# Fitting a helical minibinder to a cupin surface

The target is a cupin domain-containing protein from Haloprofundus, possibly one domain of a longer chain. The site poses a mixed chemical problem: its loops and strands present greasy side chains among charged groups and exposed backbone. A binder must cover the nonpolar parts while finding partners for polar groups that would otherwise bond to water.

Target sequence: MSYRLVDSDAVDPTPDRPCELRRLTAAAGLEQMAVNRFRAEPGEQIPLMYHSHERQEEAFFVLSGTLFVETPEETFEVDEGCLFAVSPGDPQRAHNPEDADAPVDVLAVGAPKVSGDATAYDP

Starting binder, a 67-residue minibinder with three helices: SEEEYRQEQVAIVRKQLKEYIAEQTLIFARRNGGASKEEIAAFEQGLRDKYAAHLADMDILLSLLDD

Predicted starting complex, target first:
């Protein structure tokens, strides 16, 4: 099978996550990259852990709302239609502030597709 | 050593999980200013129940680092 079409609304949310996470990687049979759709209500965070990846490059594309990305140096405000890229080894914590006026909807892509690659960061 | 690194990671992840539970409970309390102490405690207990296996088992706890 060369082509796959996935409706992300038909993918069940992953249980026990700090915000709504729909894992598209397995749904689409992706082997080289990870793709996830996140929706964070005001006050929710995308990762439960402030963390970095050893090998994986990540990108967050904001579909709607504003994503706040905490890093050791500063917090970035990533507006709708913008892409935020994270190099391997750079820690981050992405979230929607408690005082936000809307959810943030984010497409997250990571390559290479790896497991066990994350390291917790103690800010 | 690998075991020292693993224990350090466990400590960080456990700390952040407990901080997450406390922070979400505070957000709940602020958003529900009429909530009783019993209602706030029940909310917090609900989160502790949701993450009970993670709080009890180091391998399950470390799985929180997976996306």
């Amino acid at each position: 099978m060369s082509y796959r079409l996935v409706d992300s609304d038909a993918v069940d949310p992953t249980p026990d996550r700090p915000c709504e996470l729909r894992r598209l990687t397995a749904a689409a049979g992706l082997e080289q990259m990870a793709v996830n759709r996140f929706r964070a209500e005001p006050g929710e965070q995308i990762p439960l852990m402030y963390h970095s990846h050893e090998r994986q490059e990540e990108a967050f594309f904001v579909l709607s709302g504003t994503l706040f990305v905490e890093t050791p140096e500063e917090t970035f405000e990533v507006d709708e239609g913008c892409l935020f890229a994270v190099s391997p080894g750079d820690p981050q914590r992405a979230h929607n502030p408690e005082d936000a006026d809307a959810p943030v909807d984010v497409l997250a892509v990571g390559a290479p597709k790896v497991s066990g690659d994350a390291t917790a960061y103690d800010p | 050593s690998e075991e020292e690194y693993r224990q350090e990671q466990v400590a960080i992840v456990r700390k952040q999980l407990k901080e997450y539970i406390a922070e979400q409970t505070l957000i709940f309390a602020r958003r529900n200013g009429g909530a009783s102490k019993e209602e706030i405690a029940a909310f917090e207990q609900g989160l502790r129940d949701k993450y009970a296996a993670h709080l009890a088992d180091m391998d399950i706890l470390l799985s929180l680092l997976d996306d």

All structures and changes in binding here come from prediction, not measurement. Each candidate is made from the best design so far, the incumbent, and compared with it. Edited residues always belong to the binder.

## 1. Tyr5, Lys15 and Arg31

Changing tyrosine 5 to leucine, lysine 15 to tyrosine and arginine 31 to phenylalanine is expected to reduce affinity greatly. In the incumbent, these first-helix residues make polar links to the target: Tyr5 hydrogen-bonds to Thr119, Lys15 forms a salt bridge with Asp122, and Arg31 bonds to the backbone of Pro42 and Glu98. The replacements are poorly equipped for those jobs, and the candidate cannot be placed reliably.

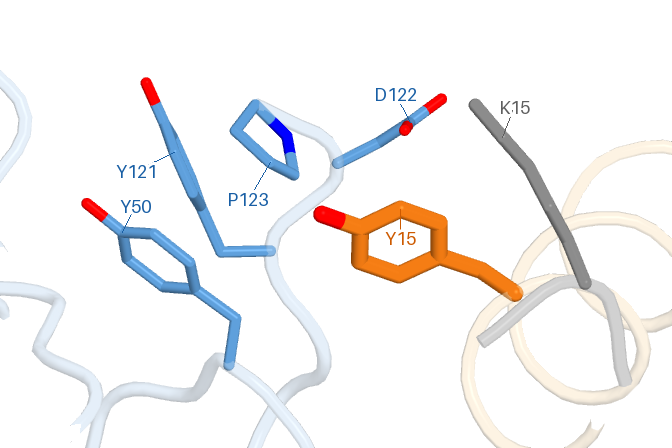
Lysine 15 to tyrosine, overlaid on the earlier pose near target Asp122, with the old side chain gray, the new one orange and target residues blue. Throughout, dashed lines are the polar contacts of just the one model drawn; the discussion ignores those that don't recur across predictions.

## 2. Gln16

Glutamine 16 to tryptophan, alone, is predicted to destabilize the complex severely. From the first helix, Gln16 rests against target Met49 and hydrogen-bonds to the backbone of target Tyr50 and Tyr121. Its amide can both donate and accept hydrogen bonds, whereas the bulkier indole only donates. No trustworthy binding geometry emerges, suggesting that this spot needs the amide's size, its chemistry or both.

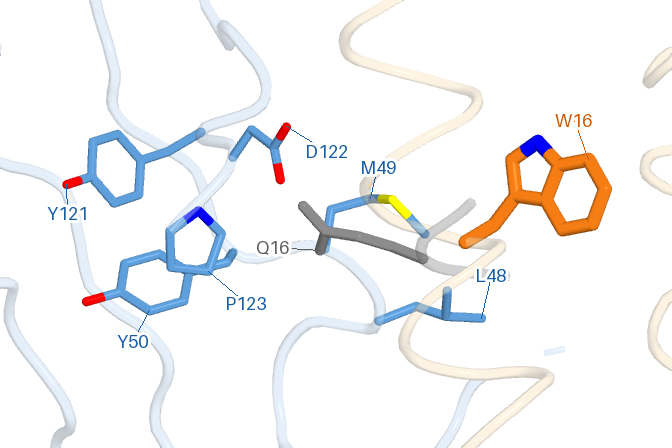
Glutamine 16 to tryptophan, overlaid on the earlier pose among target Met49, Tyr50 and Tyr121.

## 3. Gln16, Arg31 and Lys50

With glutamine 16 to arginine, arginine 31 to valine and lysine 50 to histidine, the modelled interaction gets much weaker. Arginine, like tryptophan, is larger than glutamine and lacks its acceptor oxygen. Valine cannot reproduce Arg31's hydrogen bonds, and histidine alters the second-helix side chain lying against target Asp16. The candidate's placement is uncertain, and the edits cannot be judged separately.

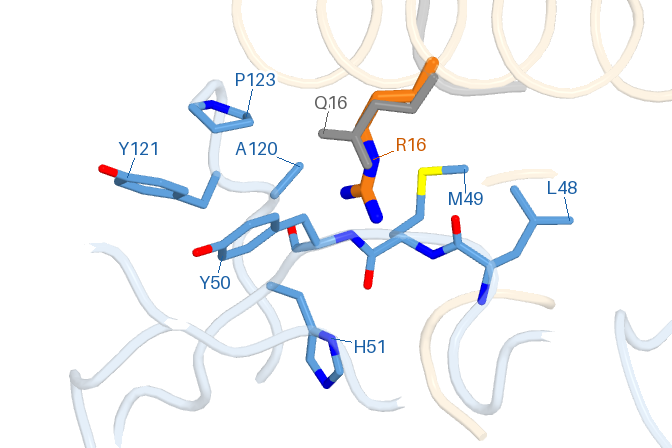
Glutamine 16 to arginine, overlaid on the earlier pose near target Met49, Tyr50 and Tyr121.

## 4. Glu23

Glutamate 23 to serine scores above the starting design and gives a new incumbent. Neither side chain at this first-helix position consistently touches the target. Far along the binder, Asp66 gains a hydrogen bond to the backbone of target Gly116. Any benefit is probably indirect, since the local contacts do not explain it.

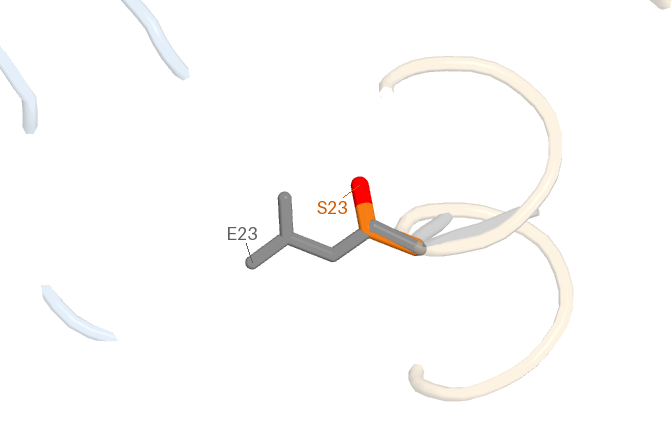
Glutamate 23 to serine, with no target residue near enough to draw.

## 5. Glu8, Lys50 and Met58

Together, glutamate 8 to arginine, lysine 50 to methionine and methionine 58 to proline are expected to enhance affinity, and all are carried forward. Positions 8 and 58, in the first and third helices, have no lasting target contact before or after. Met50 lies against target Asp16 just as lysine does, so that contact apparently needs no positive charge. The source of the gain is unclear.

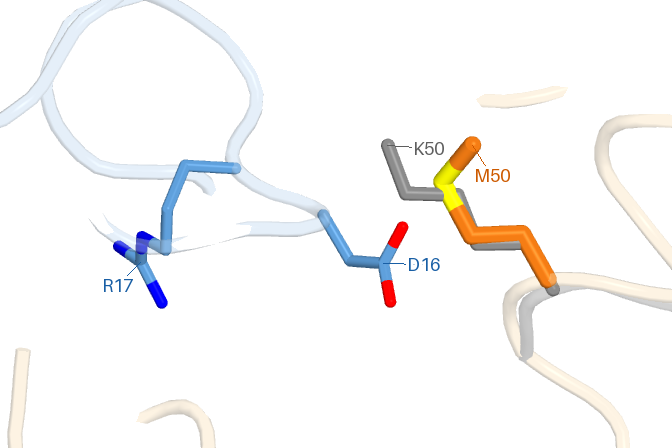
Lysine 50 to methionine beside target Asp16 and Arg17.

## 6. Leu64, Leu65 and Asp67

Leucine 64 to phenylalanine, leucine 65 to methionine and aspartate 67 to tyrosine make the modelled interaction far weaker. At the end of the third helix, position 64 trades target Met49 for Leu48, while position 65 keeps target Met49, Ala118 and Ala120 and adds Thr119. In the tail, Asp67's salt bridge to target Arg17 disappears. Tyr67 instead lies against target Phe38 and Pro47, its backbone bonding to target Arg23.

The binder's Tyr20 and Tyr51 also shift, giving up target Gln45 and Leu48, respectively, and making new contacts with target Pro18 and Asp16. The added contacts seem not to repay the lost charge pair and disturbed packing.

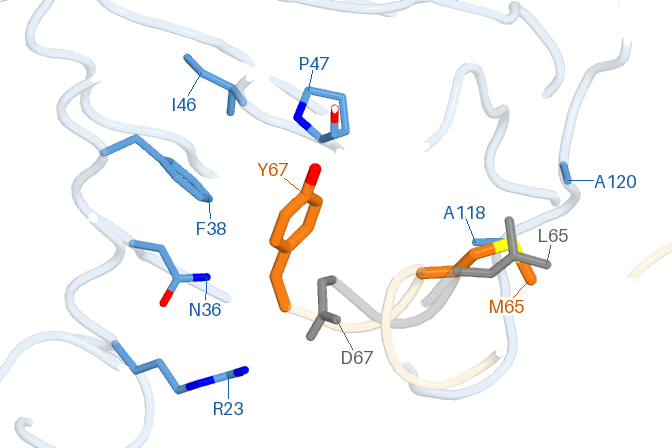
Aspartate 67 to tyrosine and leucine 65 to methionine, with target Arg23, Phe38, Pro47, Ala118 and Ala120.

## 7. Ile12, Arg30 and Leu64

The candidate with isoleucine 12 to methionine, arginine 30 to glutamine and leucine 64 to serine scores far below the incumbent. There, Ile12 covers target Ala120 and Asp122, Arg30 pairs with target Glu98, and Leu64 touches target Met49. Glutamine lacks the charge and serine the greasy surface, which may explain why no dependable pose results.

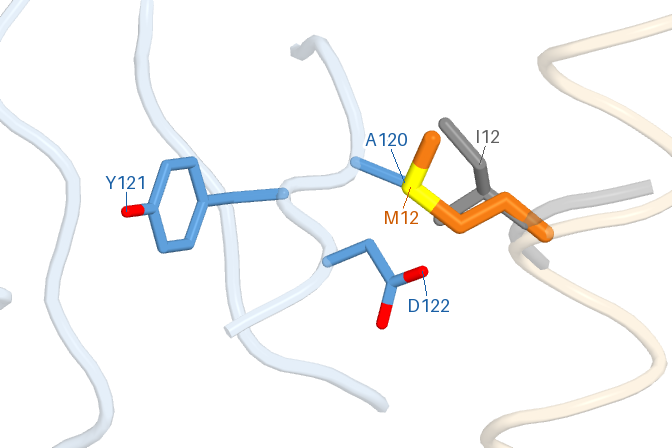
Isoleucine 12 to methionine near target Ala120, Tyr121 and Asp122.

## 8. Ser1

Serine 1 to glycine leaves predicted affinity about the same, and the incumbent stays. Neither residue at this loose chain end holds a contact with the target, so there is probably little to gain or lose.

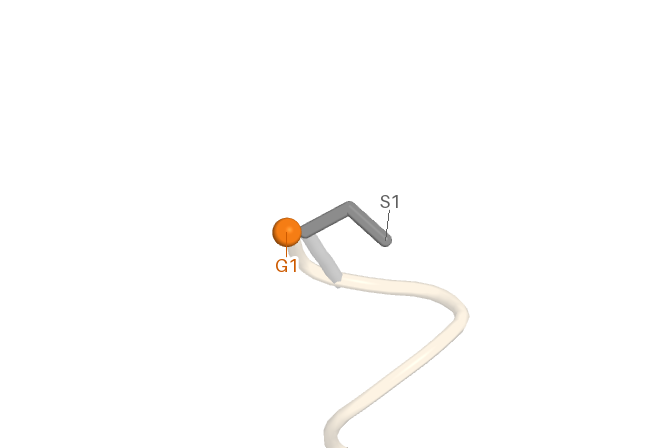
Serine 1 to glycine, with no target residue within drawing range.

## 9. Gln9, Leu17 and Tyr51

Glutamine 9 to methionine, leucine 17 to isoleucine and tyrosine 51 to glutamate are predicted to destabilize the complex greatly. Gln9 sits against target Thr119 and Ala120 and hydrogen-bonds to the latter's backbone, which methionine is ill suited to do. Leu17 and Tyr51 both cover target Leu48, an unfavorable neighbor for a carboxylate. Either mismatch might contribute, but the new pose is too uncertain to tell.

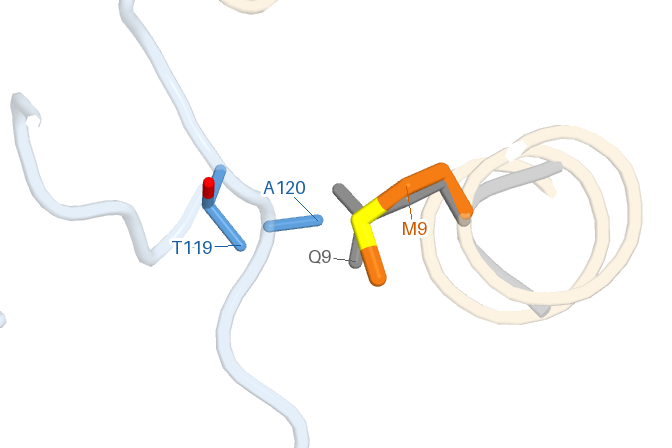
Glutamine 9 to methionine beside target Thr119 and Ala120.

## 10. Lys15, Leu17 and Gln24

After lysine 15 to arginine, leucine 17 to asparagine and glutamine 24 to alanine, the modelled interaction is much weaker. Arg15 preserves the salt bridge to target Asp122. Asn17, however, leaves target Leu48 and only grazes Met49, while Ala24 loses the hydrogen bond to the backbone of target Gly43. Binder Tyr20 also lets go of target Gln45. These losses appear to outweigh new contacts from binder Arg31 to target Pro42 and from binder Tyr51 to the backbone of target Asp16.

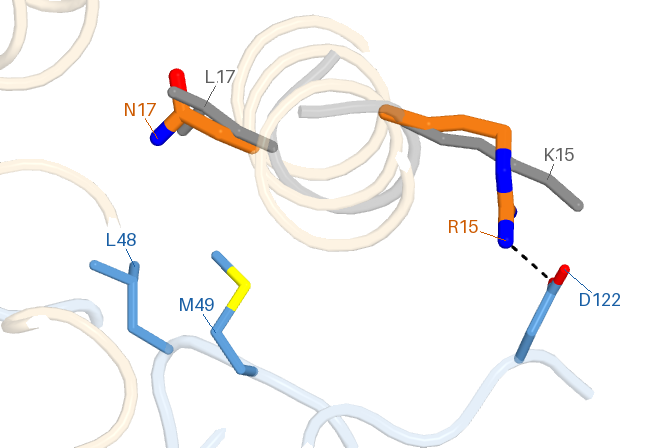
Lysine 15 to arginine and leucine 17 to asparagine, with target Leu48, Met49 and Asp122.

## 11. Ile27, Leu64 and Asp67

A large reduction in affinity is expected from isoleucine 27 to asparagine, leucine 64 to tryptophan and aspartate 67 to glutamine. Ile27 lies against target Gly43 and Glu98, and asparagine offers less nonpolar surface. Tryptophan may crowd target Met49, and glutamine cannot form the salt bridge to target Arg17. Without a reliable pose, these remain guesses.

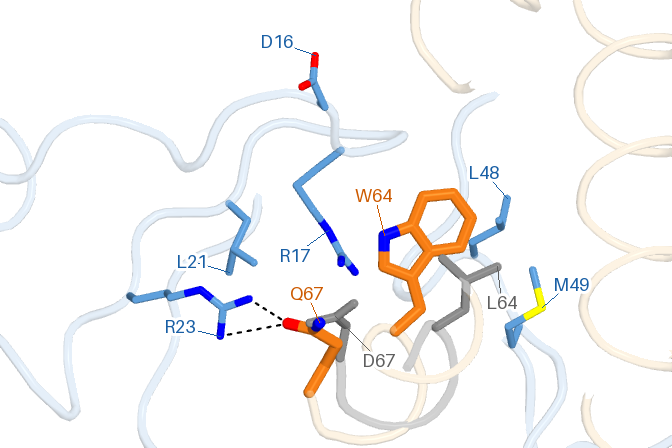
Aspartate 67 to glutamine and leucine 64 to tryptophan near target Arg17, Arg23, Leu48 and Met49.

## 12. Gln16, Ile27 and Arg30

Combining glutamine 16 to tyrosine, isoleucine 27 to asparagine and arginine 30 to lysine scores far below the incumbent. Lysine could in principle still pair with target Glu98, but position 27 again turns polar and position 16 again exchanges its backbone-binding amide for something larger. The binder finds no convincing placement.

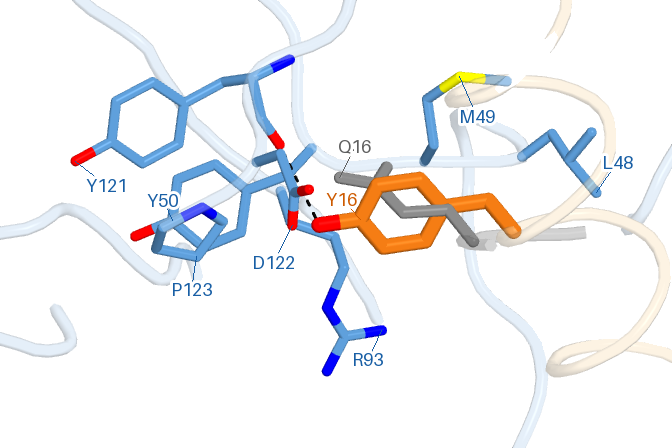
Glutamine 16 to tyrosine among target Met49, Tyr50 and Tyr121.

## 13. Asp67

Aspartate 67 to alanine, alone, is expected to reduce affinity. The salt bridge to target Arg17 gives way to a hydrogen bond from the residue's backbone to target Arg23, and binder Leu17 slips off target Leu48. Together with the tyrosine and glutamine candidates, this suggests that an acidic side chain suits the nearby arginines.

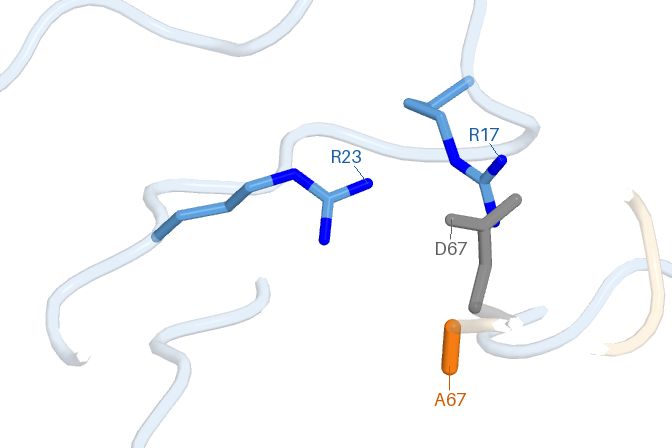
Aspartate 67 to alanine with target Arg17 and Arg23.

## 14. Tyr5, Ile12 and Ile27

Tyrosine 5 to phenylalanine, isoleucine 12 to tyrosine and isoleucine 27 to valine are predicted to destabilize the complex sharply. Phenylalanine lacks the hydroxyl that bonds to target Thr119, tyrosine may be too bulky over target Ala120 and Asp122, and valine shortens the reach toward target Gly43 and Glu98. The resulting geometry is too doubtful to single out a cause.

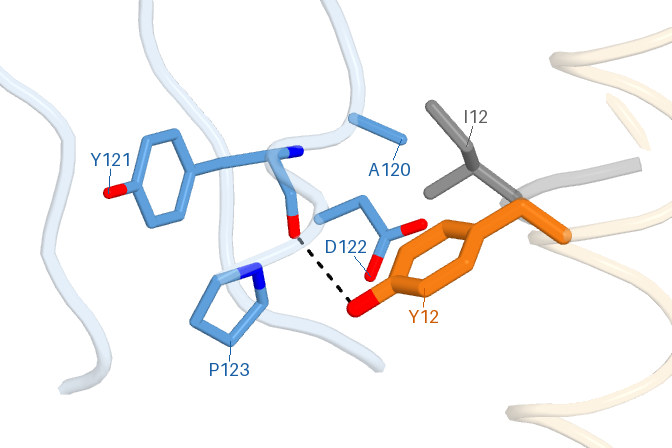
Isoleucine 12 to tyrosine near target Ala120, Tyr121 and Asp122.

## 15. Lys15, Leu17 and Tyr51

The modelled interaction gets far weaker with lysine 15 to tyrosine, leucine 17 to arginine and tyrosine 51 to lysine. These edits remove the positive partner of target Asp122 and put charges where the incumbent covers target Leu48. Both changes are plausibly costly, though the candidate has no credible pose to inspect.

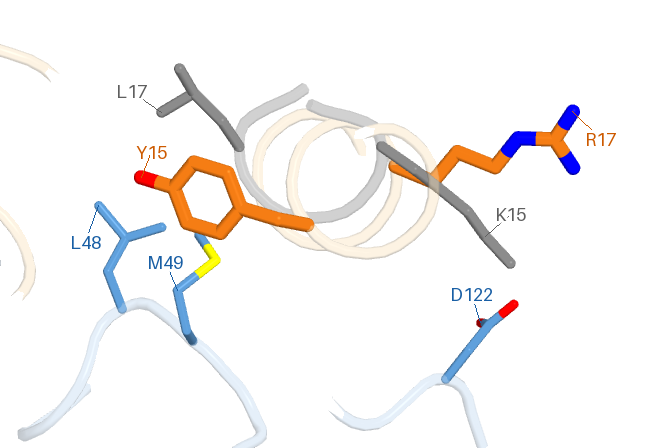
Leucine 17 to arginine and lysine 15 to tyrosine, overlaid on the earlier pose near target Leu48, Met49 and Asp122.

## 16. Tyr5, Lys18 and Ile60

With tyrosine 5 to histidine, lysine 18 to tyrosine and isoleucine 60 to leucine, the candidate scores above the incumbent and replaces it. His5 drops the hydrogen bond to target Thr119, and binder Leu17 leaves target Leu48. Positions 18 and 60, in the first and third helices, make no persistent target contact in either design. The contacts do not explain the gain, but both lost interactions appear dispensable, so other changes may matter more in the earlier candidates that disturb them.

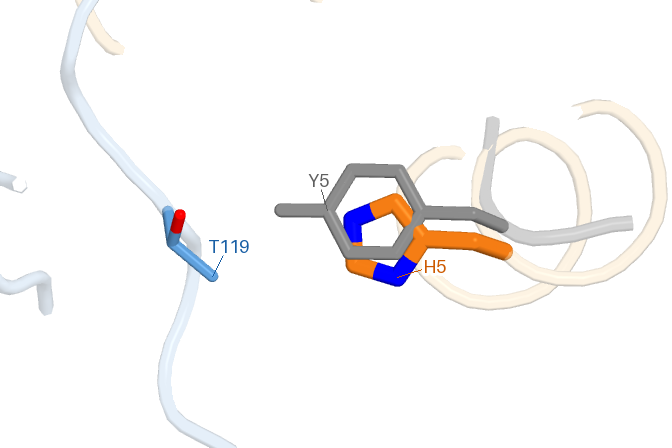
Tyrosine 5 to histidine near target Thr119.

## What this target wants

The best design carries the edits of candidates 4, 5 and 16. It scores far above the start, with a confidently predicted interface.

Final sequence: SEEEHRQRQVAIVRKQLYEYIASQTLIFARRNGGASKEEIAAFEQGLRDMYAAHLADPDLLLSLLDD

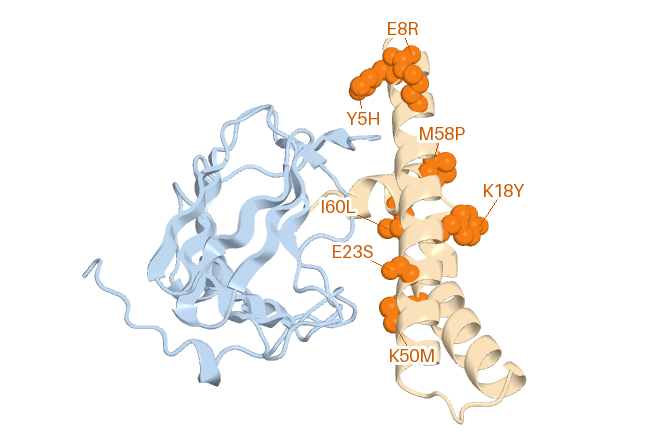
The final complex, with the target pale blue, the binder pale orange and side chains that differ from the start as orange spheres.

The predictions favor keeping the first helix's polar links. Binder Gln9, Gln16, Gln24 and Arg31 hydrogen-bond to target backbone, while Lys15 and Arg30 supply positive charges for target Asp122 and Glu98. They also favor an acid at binder position 67, although in the final model Asp67 bonds to target Arg23 through its backbone and sits near the like charge of target Glu58, without the Arg17 bridge.

Around target Leu48 and Met49, the favored cover is aliphatic or aromatic: binder Val13, Tyr20, Tyr51, Leu64 and Leu65, with Ile12 and Ile27 providing nonpolar contact elsewhere. The predictions argue against larger side chains at position 16, charges beside target Leu48, and giving up salt bridges for extra bulk. Only positions 16 and 67 among these are tested singly, so the rest is inference from combined edits. The predicted gains come from candidates that leave this core in place and mostly alter residues outside the contact surface.